# Nanobody substitutions against the activator of osmoprotectant transporter ProP

A tyrosine in a loop between helices marked this site on the target, the activator of osmoprotectant transporter ProP from Enterobacterales. The binder was a nanobody (VHH). Every structure and every verdict on binding came from prediction, not measurement.

Target sequence: MTLDKNQRAMMLRESWPLLFTQEPLKPMKTGIMQDLITDAEKRKIDFPGLEIGKALKRYTRTIPYQLALASDSQRYDIHGQPDGVVTEEQRQMALTWLKNNPNYPQDAEKSDVAKKAR

Starting nanobody: QVQLQESGGGLVQPGGSLRLSCAASGFTVELYKMSWVRQAPGKGLEVVSDITGLFGSTYYADSVRGRFTISRDNAKNTLYLQMNSLKPEDTAVYYCAKKNYGLDGGVQYYRGPGTQVTVSS

Computed backbone of the complex, before any changes:
């Protein structure tokens, strides 16, 4: 079964809600893809490994995920528990990614302040 | 959870100074665009000053340029606004705001409850 990008994102959040939280995002442990695939098979979730991979690629290529990596954050397992760390090299890669993203520096001039969201 | 708490407001005479603080938790201040905005009685929100995340570029409204200075202390995860040469027209509630980058490209700001600054003889 082929999923669209919105369906894949929803399935991540619904299947592993303690890991795929609202902002700030949780950096994922090394080897998370295999853990997700194994857990999906164990729980009989119809989420094929290829589709999980597409979902993770999209999830990590975002300003919020790279901000999580850049903040010297802990890594987390599929249950949202600490498992590993973001290395200094990985933090520096995230900082470089952010600095090269045009959407990150483009917000500099004037803010359109909205109502407080809570 | 993201939380912002302003402090340092009060009553001051014209020409005086105040330093506002915004204690932040749930995110790293240095990585996000942060703003001071104000609302004078009977008026809308006015952006007073911005500081961008990693690049640290600053913006000041013309009405405060040369008198106000935005800064941050990354060790304390705190944003500041030094306000010098205060005028009665600076009287307002001052809010600290954090830009939310959003996964879908939407832009939204979260702000604290504010701190009152009153400049009066």
């Amino acid at each position: 079964m082929t999923l669209d990008k919105n369906q894949r994102a929803m399935m991540l959040r619904e299947s592993w809600p303690l890991l795929f939280t609202q902002e700030p995002l949780k950096p994922m442990k090394t080897g998370i893809m295999q853990d997700l695939i194994t857990d999906a098979e164990k729980r009989k979730i119809d989420f094929p490994g290829l589709e999980i991979g597409k979902a993770l690629k999209r999830y990590t290529r975002t300003i919020p995920y790279q901000l999580a990596l850049a903040s010297d954050s802990q890594r987390y397992d599929i249950h949202g528990q600490p498992d590993g760390v973001v290395t200094e090299e990985q933090r520096q890669m995230a900082l470089t990614w952010l600095k090269n993203n045009p959407n990150y520096p483009q917000d500099a001039e004037k803010s359109d302040v909205a109502k407080k969201a809570r | 959870q993201v939380q912002l708490q302003e402090s340092g407001g009060g009553l001051v005479q014209p020409g005086g100074s105040l330093r506002l603080s915004c204690a932040a938790s749930g995110f790293t201040v240095e990585l996000y665009k942060m703003s001071w905005v104000r609302q004078a009685p009977g008026k809308g929100l006015e952006v007073v000053s911005d500081i961008t995340g990693l690049f640290g570029s600053t913006y000041y409204a013309d009405s405060v340029r040369g008198r106000f200075t935005i800064s941050r202390d990354n060790a304390k995860n705190t944003l500041y606004l030094q306000m010098n040469s205060l005028k009665p027209e600076d009287t307002a509630v001052y809010y600290c705001a954090k830009k939310n980058y959003g996964l879908d490209g939407g832009v939204q700001y979260y702000r604290g409850p504010g701190t009152q600054v009153t400049v009066s003889s």

Residues were numbered sequentially along each chain, not by an antibody scheme. Each nanobody mutant was made from and compared with the parent sequence, meaning the best design up to that point. The first parent had no reliably modelled position on the target.

## Tyr101→Arg

Tyr101→Arg was predicted to underperform the parent sequence and was dropped. It exchanged an aromatic ring in CDR3 for a flexible, positively charged side chain. Neither design could be placed with confidence, so contacts offered no explanation.

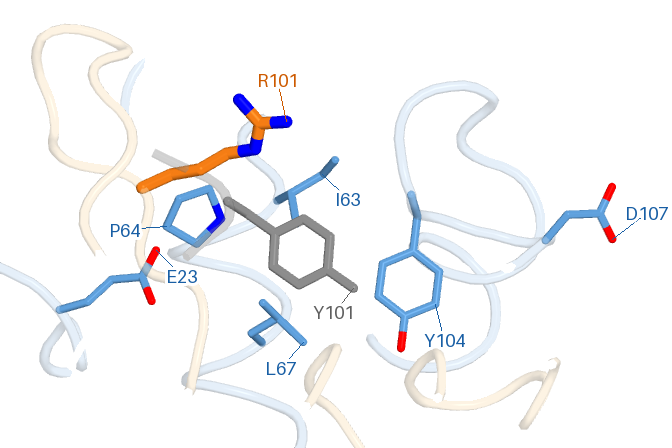
Tyr101→Arg, with the old side chain in gray, the new one in orange and target residues, including Ile63, Pro64, Leu67 and Tyr104, in blue. Throughout, dashed lines are the polar contacts of just the one model drawn; only those that persist from model to model count as bonds in the text.

## Leu103→Tyr

With Leu103→Tyr, predicted binding stayed about level. A larger, hydroxyl-bearing side chain at this CDR3 position left the nanobody's placement unresolved, and leucine was kept.

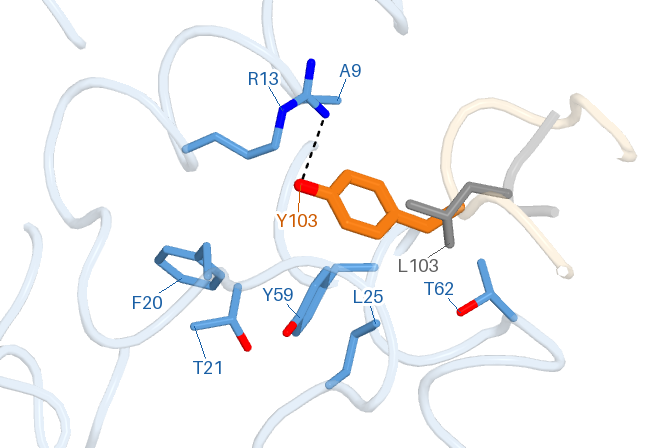
Leu103→Tyr near target Phe20, Leu25, Tyr59 and Thr62.

## Tyr101→Thr

Tyr101→Thr likely had little effect on modelled complex formation. A small polar side chain replaced the CDR3 ring, but there was still no dependable interface to interpret. The parent sequence stood.

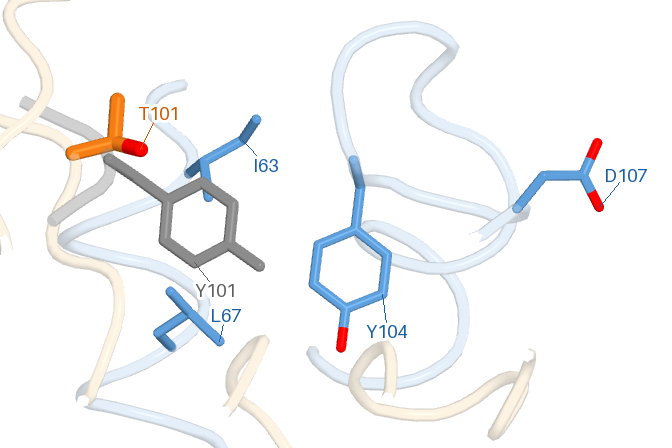
Tyr101→Thr near target Ile63, Leu67, Tyr104 and Asp107.

## Tyr59→His

Tyr59→His, in the nanobody's CDR2, roughly matched the parent sequence in predicted binding. This mutant did settle into a defined position, with histidine against target loop residues Ala108 and Glu109. Those contacts brought no clear advantage, and the substitution was not retained.

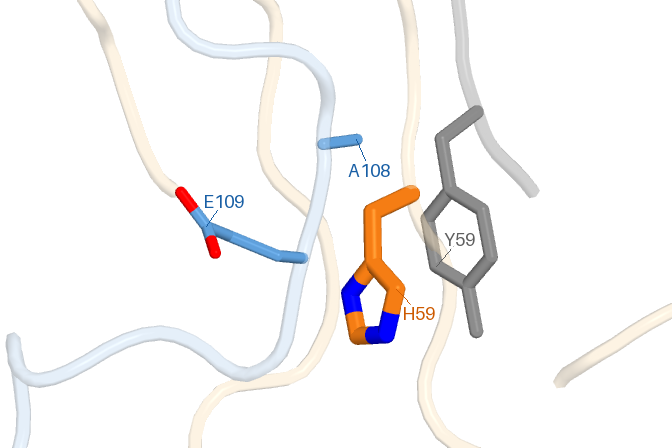
Nanobody Tyr59→His beside target Ala108 and Glu109.

## Asn100→Arg

Predicted binding went up with Asn100→Arg. Whereas the parent's placement had been uncertain, the new CDR3 arginine lay against target Glu23 and formed a salt bridge with it. Its length and positive charge plausibly helped orient the nanobody. This mutant became the parent sequence.

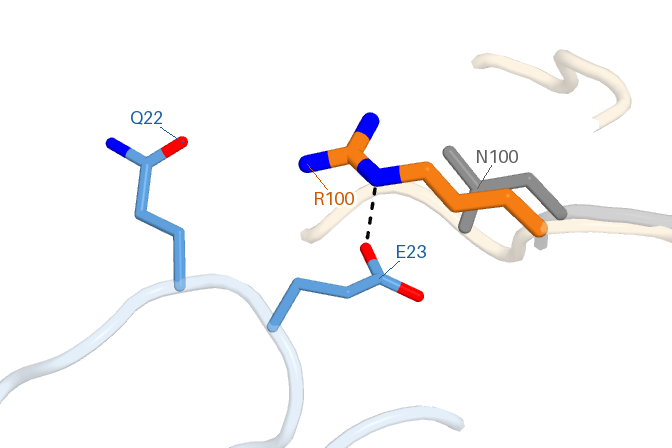
Asn100→Arg beside target Gln22 and Glu23.

## Ser35→Tyr

Ser35→Tyr was predicted to disfavor complex formation and was discarded. The CDR1 serine had only grazed target Ser111 and Val113, while tyrosine packed against Val113. Despite some new packing elsewhere, nanobody Val47 lost contact with target Ser111, and nanobody Asp50 and Tyr109 lost hydrogen bonds to the target's Ser111 backbone and Asp112, respectively. The bulky ring may have displaced this target segment.

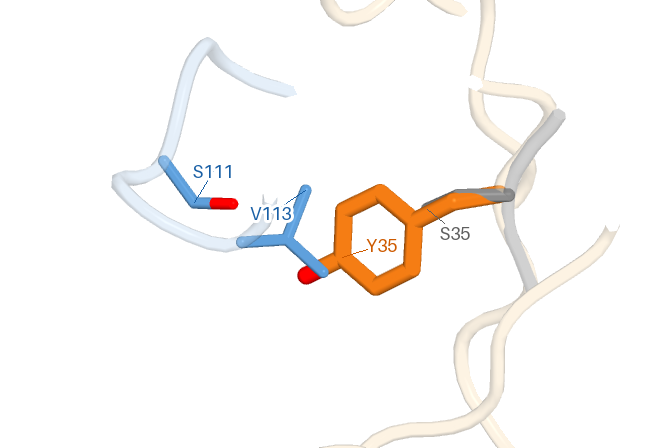
Ser35→Tyr beside target Ser111 and Val113.

## Thr58→Ile

Thr58→Ile fell short of the parent sequence in predicted binding, so threonine stayed. Either side chain at this CDR2 position merely brushed target Ala108. Nanobody Val47 lost its packing against target Ser111, but the local contacts did not explain why.

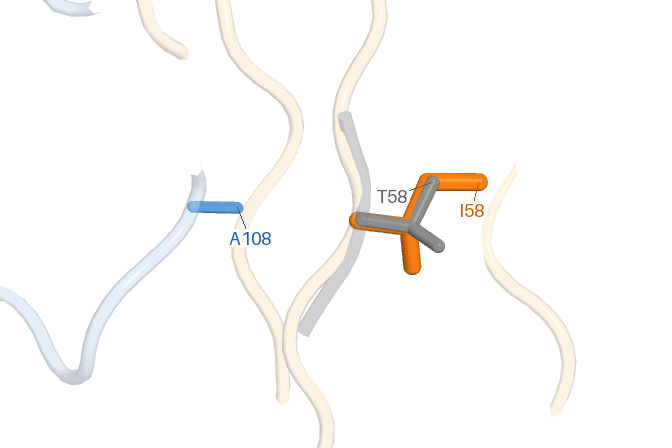
Thr58→Ile beside target Ala108.

## Thr52→Ile

Computed binding went down with Thr52→Ile. The CDR2 threonine had nestled against target Pro105, Asp107 and Ala108, whereas the mutant could not be placed reliably. A larger side chain without a hydroxyl probably fitted this polar loop poorly. Threonine was kept.

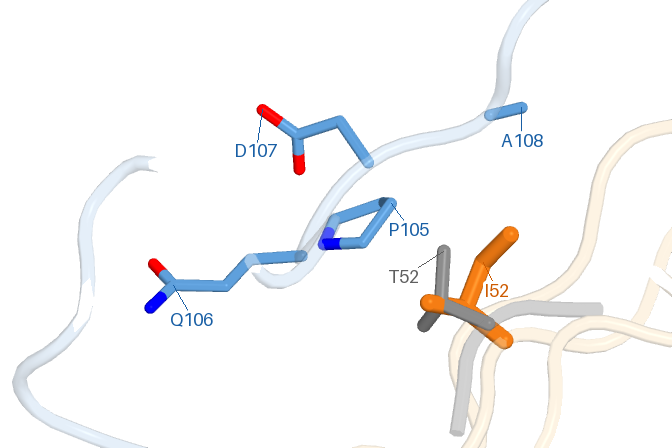
Thr52→Ile beside target Pro105, Gln106, Asp107 and Ala108.

## Arg100→Lys + Tyr109→Ile

Arg100→Lys + Tyr109→Ile, both in CDR3, strongly disfavored complex formation in the prediction. Arg100 had paired with target Glu23. Tyr109 had hydrogen-bonded to target Ser111 and Asp112 and packed against Asp112, Val113 and Ala117. The mutant had no dependable binding geometry and was dropped. Lysine preserved the charge and isoleucine some hydrophobic bulk, but their effects could not be separated.

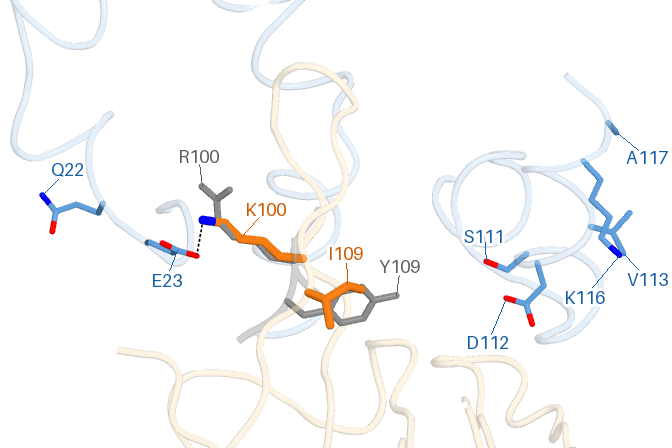
Arg100→Lys + Tyr109→Ile with target Glu23, Ser111, Asp112, Val113 and Ala117.

## Gly102→Ser

Gly102→Ser was computed to perform about as well as the parent sequence. Both CDR3 residues made only glancing contact with target Pro64, suggesting that the added hydroxyl had little to engage. Glycine remained.

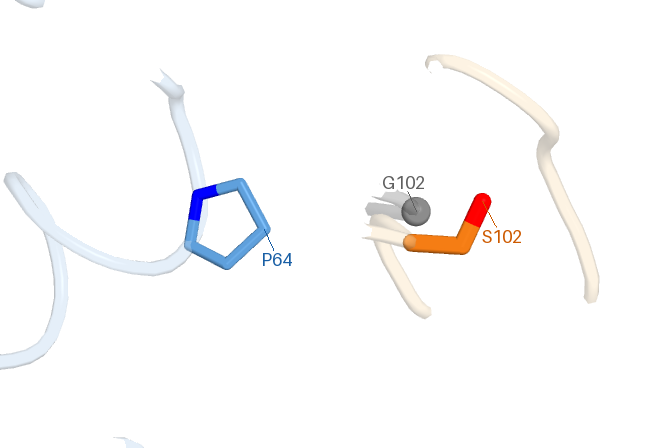
Gly102→Ser beside target Pro64.

## Tyr101→Arg in the Arg100 background

Predicted binding fell sharply when Tyr101→Arg was made in this parent. The tyrosine had packed against target helix residues Ile63, Pro64 and Leu67 and loop residues Tyr104 and Pro105. With arginine, no convincing complex emerged, and the mutant was rejected. A charge probably suited this largely hydrophobic patch poorly, consistent with the earlier penalty for arginine but not for uncharged threonine.

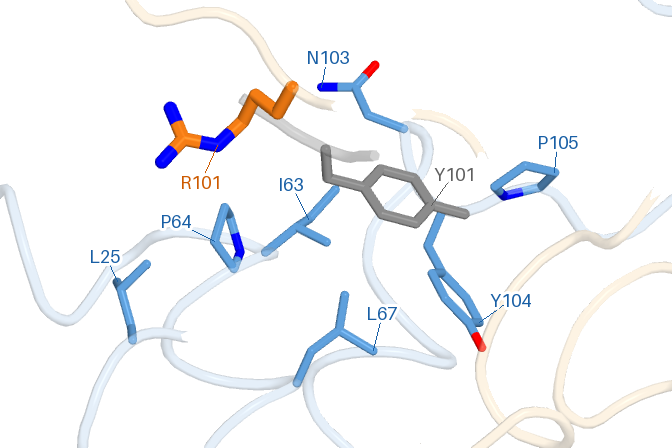
Tyr101→Arg, laid onto the parent's pose, among target Ile63, Pro64, Leu67, Tyr104 and Pro105.

## Tyr32→Leu

Tyr32→Leu was expected to make complex formation far less favorable. The CDR1 tyrosine had rested on target Leu67, and the mutant's placement became uncertain. Hydrophobic character alone was apparently no substitute for the ring's reach or flat shape, so tyrosine stayed.

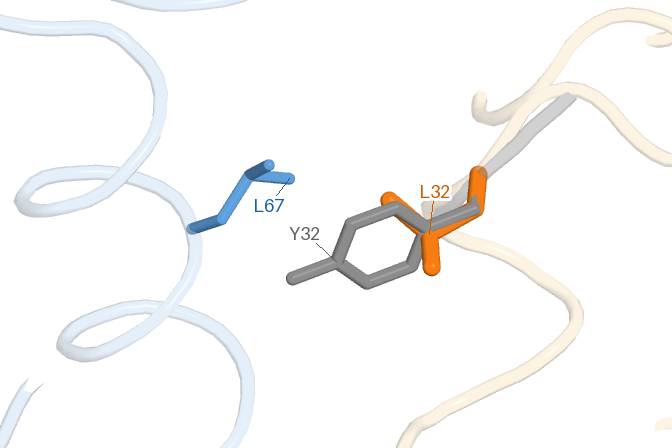
Tyr32→Leu beside target Leu67.

## Tyr109→Gly

Tyr109→Gly underperformed the parent sequence in the prediction and was set aside. Removing the side chain erased its hydrogen bonds to target Ser111 and Asp112 and its packing against Asp112, Val113 and Ala117. Nanobody Leu45 also lost contact with target Ala114. Glycine formed a backbone-to-backbone hydrogen bond with target Lys115, seemingly too little compensation.

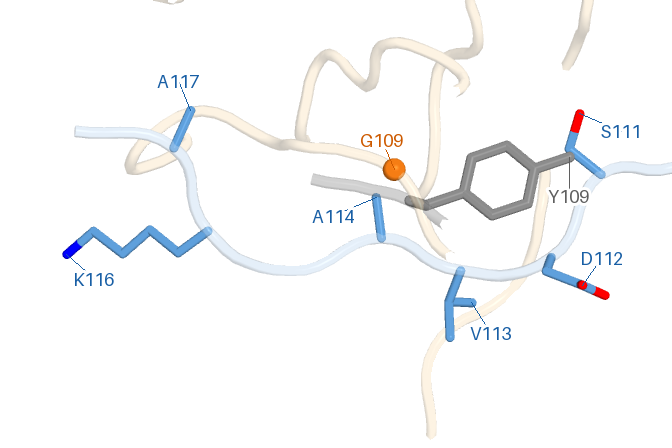
Tyr109→Gly with target Ser111, Asp112, Val113, Ala114 and Ala117.

## Tyr32→Lys

With Tyr32→Lys, modelled binding dropped steeply, and the parent was retained. The ring that had covered target Leu67 was gone, and the nanobody again lacked a trustworthy position. Together, the leucine and lysine results suggested a preference for an aromatic side chain here.

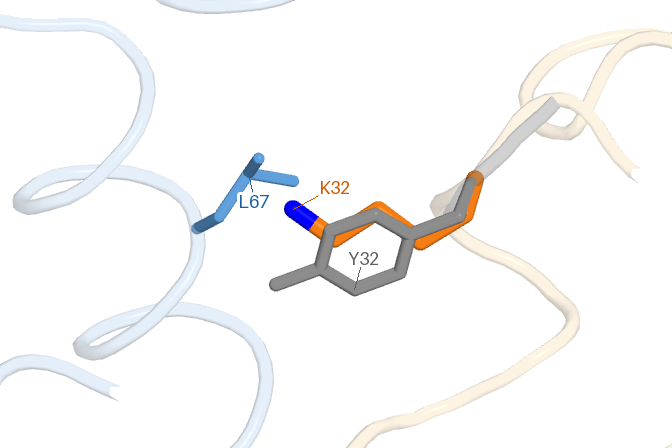
Tyr32→Lys, laid onto the parent's pose, beside target Leu67.

## Phe55→Lys

Phe55→Lys was predicted to favor complex formation strongly. The CDR2 phenylalanine had packed against target Lys99, Tyr104 and Gln106. Lysine kept the Gln106 contact, hydrogen-bonded to that residue through its own backbone and formed a salt bridge with target Asp107. Nanobody Thr52 also gained packing against target Gln106 and a hydrogen bond to its backbone.

In exchange, nanobody Lys33, Asp50 and Leu54 lost hydrogen bonds to target Glu109, Ser111 and Tyr104, respectively. Complementing the acidic loop's charge probably outweighed those losses. This mutant became the parent sequence.

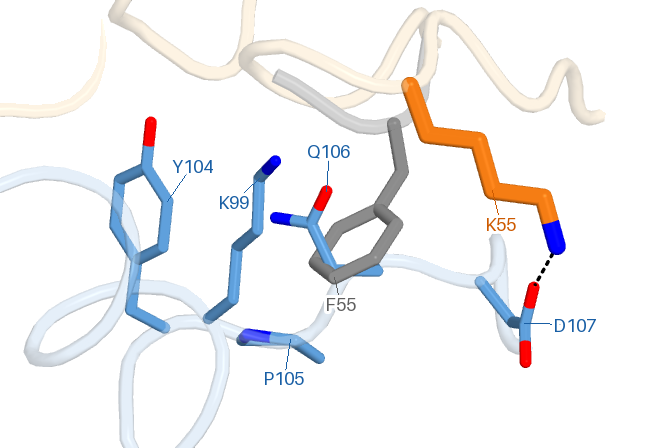
Phe55→Lys with target Lys99, Tyr104, Gln106 and Asp107.

## Gly102→Ser in the Lys55 background

Gly102→Ser approximately matched the new parent sequence in computed binding. Serine, like glycine, only skimmed target Pro64. Nanobody Val2 and Tyr110 gained contacts with target Glu23, including a hydrogen bond from Tyr110, but these brought no evident benefit. The substitution was not carried forward.

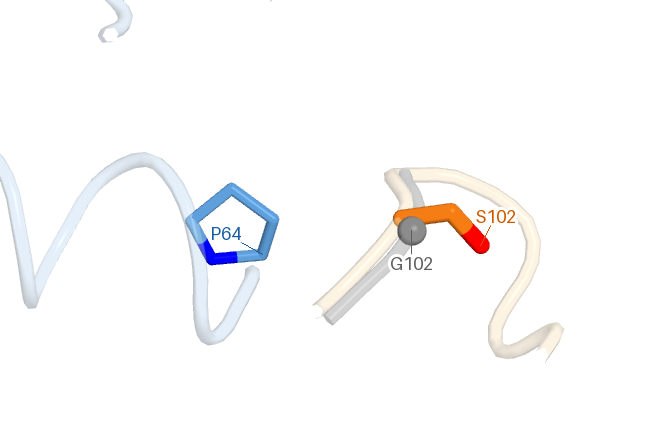
Gly102→Ser next to target Pro64.

## Gly53→Pro + Arg100→Asn

Predicted binding rose with Gly53→Pro + Arg100→Asn. In CDR2, glycine's backbone hydrogen bond to target Gln106 gave way to proline packing against target Tyr104. In CDR3, asparagine gave up the salt bridge to target Glu23 and made no lasting contact. Nanobody Leu31 and Leu54 lost packing against target Leu67 and Tyr104, respectively.

Proline may have stiffened CDR2 while offering a ring to the target tyrosine, although neither substitution was tested alone in this background. Both entered the parent sequence.

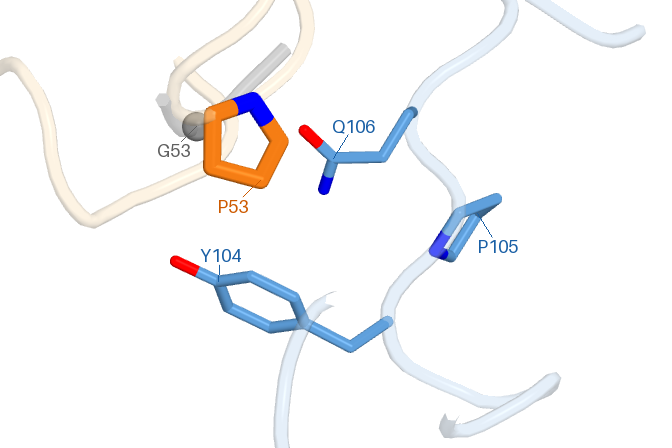
Gly53→Pro beside target Tyr104, Pro105 and Gln106.

## Pro53→Gly + Tyr109→Asp

Pro53→Gly + Tyr109→Asp disfavored modelled complex formation and was not kept. Glycine traded packing on target Tyr104 for the earlier hydrogen bond to Gln106. Aspartate held no stable contact, whereas tyrosine had hydrogen-bonded to target Asp112 and lain against Asp112, Val113, Lys116 and Ala117. Nanobody Leu31, Tyr32 and Leu54 gained contacts, while Val47 lost its contact with target Val113. Repulsion from target Asp112 was plausible, but either substitution could have contributed.

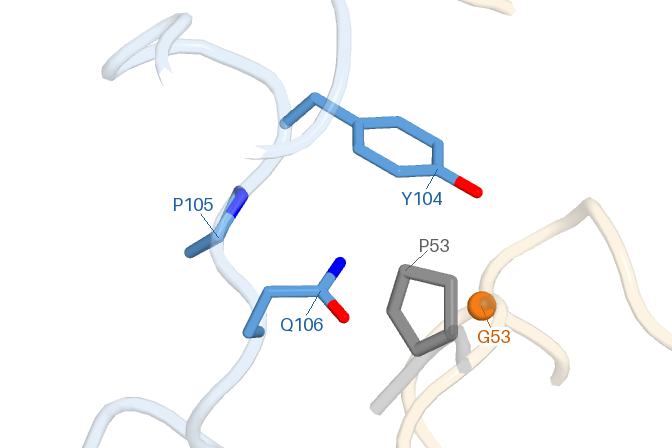
Pro53→Gly beside target Tyr104, Pro105 and Gln106.

## Leu31→Phe + Leu103→Phe

Leu31→Phe + Leu103→Phe was predicted to trail the parent sequence, so both leucines stayed. In CDR1, Phe31 kept the contacts with target Ala70, Ser71 and Tyr104 and added Leu67. In CDR3, Phe103 kept target Leu25, Thr62 and Pro64 but lost target Tyr59.

Although nanobody Leu54 gained packing, Ser57 lost its hydrogen bond to the target Ala108 backbone, and Tyr101 separated from target Pro64. Extra bulk may have disturbed the fit, though which ring mattered was unclear.

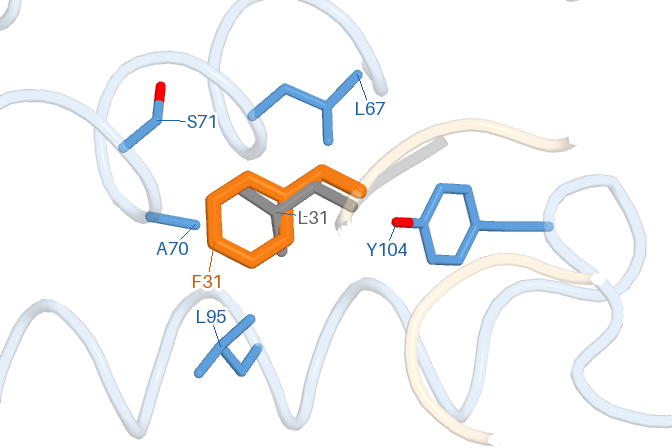
Leu31→Phe with target Leu67, Ala70, Ser71, Leu95 and Tyr104.

## The resulting design and the target's preferences

The best design was the mutant made by Gly53→Pro + Arg100→Asn. Because position 100 had returned to asparagine, it differed from the start only by Gly53→Pro + Phe55→Lys. Its predicted binding was far better than the start's, and its interface was confidently modelled.

Final sequence: QVQLQESGGGLVQPGGSLRLSCAASGFTVELYKMSWVRQAPGKGLEVVSDITPLKGSTYYADSVRGRFTISRDNAKNTLYLQMNSLKPEDTAVYYCAKKNYGLDGGVQYYRGPGTQVTVSS

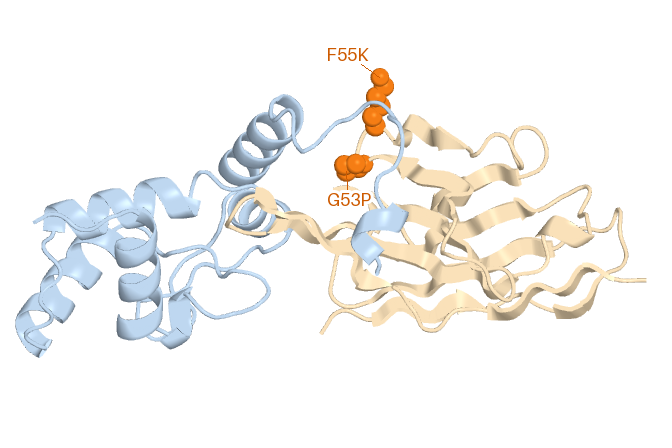
The whole final complex, with the target in pale blue, the nanobody in pale orange and the side chains of Gly53→Pro + Phe55→Lys as orange spheres.

Along the target loop from Tyr104 to Ala108, the predictions favored a compact CDR2 with a positive charge: Lys55 paired with target Asp107, Thr52 and Ser57 hydrogen-bonded to the target backbone, and Pro53 met target Tyr104. On the hydrophobic patch around target Pro64 and Leu67, they favored nanobody tyrosines at 32 and 101, flanked by leucines at 31 and 103.

Around target Asp112 and Val113, the preferred design supplied Tyr109 for packing and hydrogen bonding, Lys33 for a salt bridge, and small Ser35 alongside framework Val37 and Val47. A salt bridge to target Glu23 appeared helpful in one background but was absent from the best design.

The predictions argued against arginine at nanobody position 101, leucine or lysine at 32, tyrosine at 35, isoleucine at 52 or 58, paired phenylalanines at 31 and 103, and removal of the ring at 109.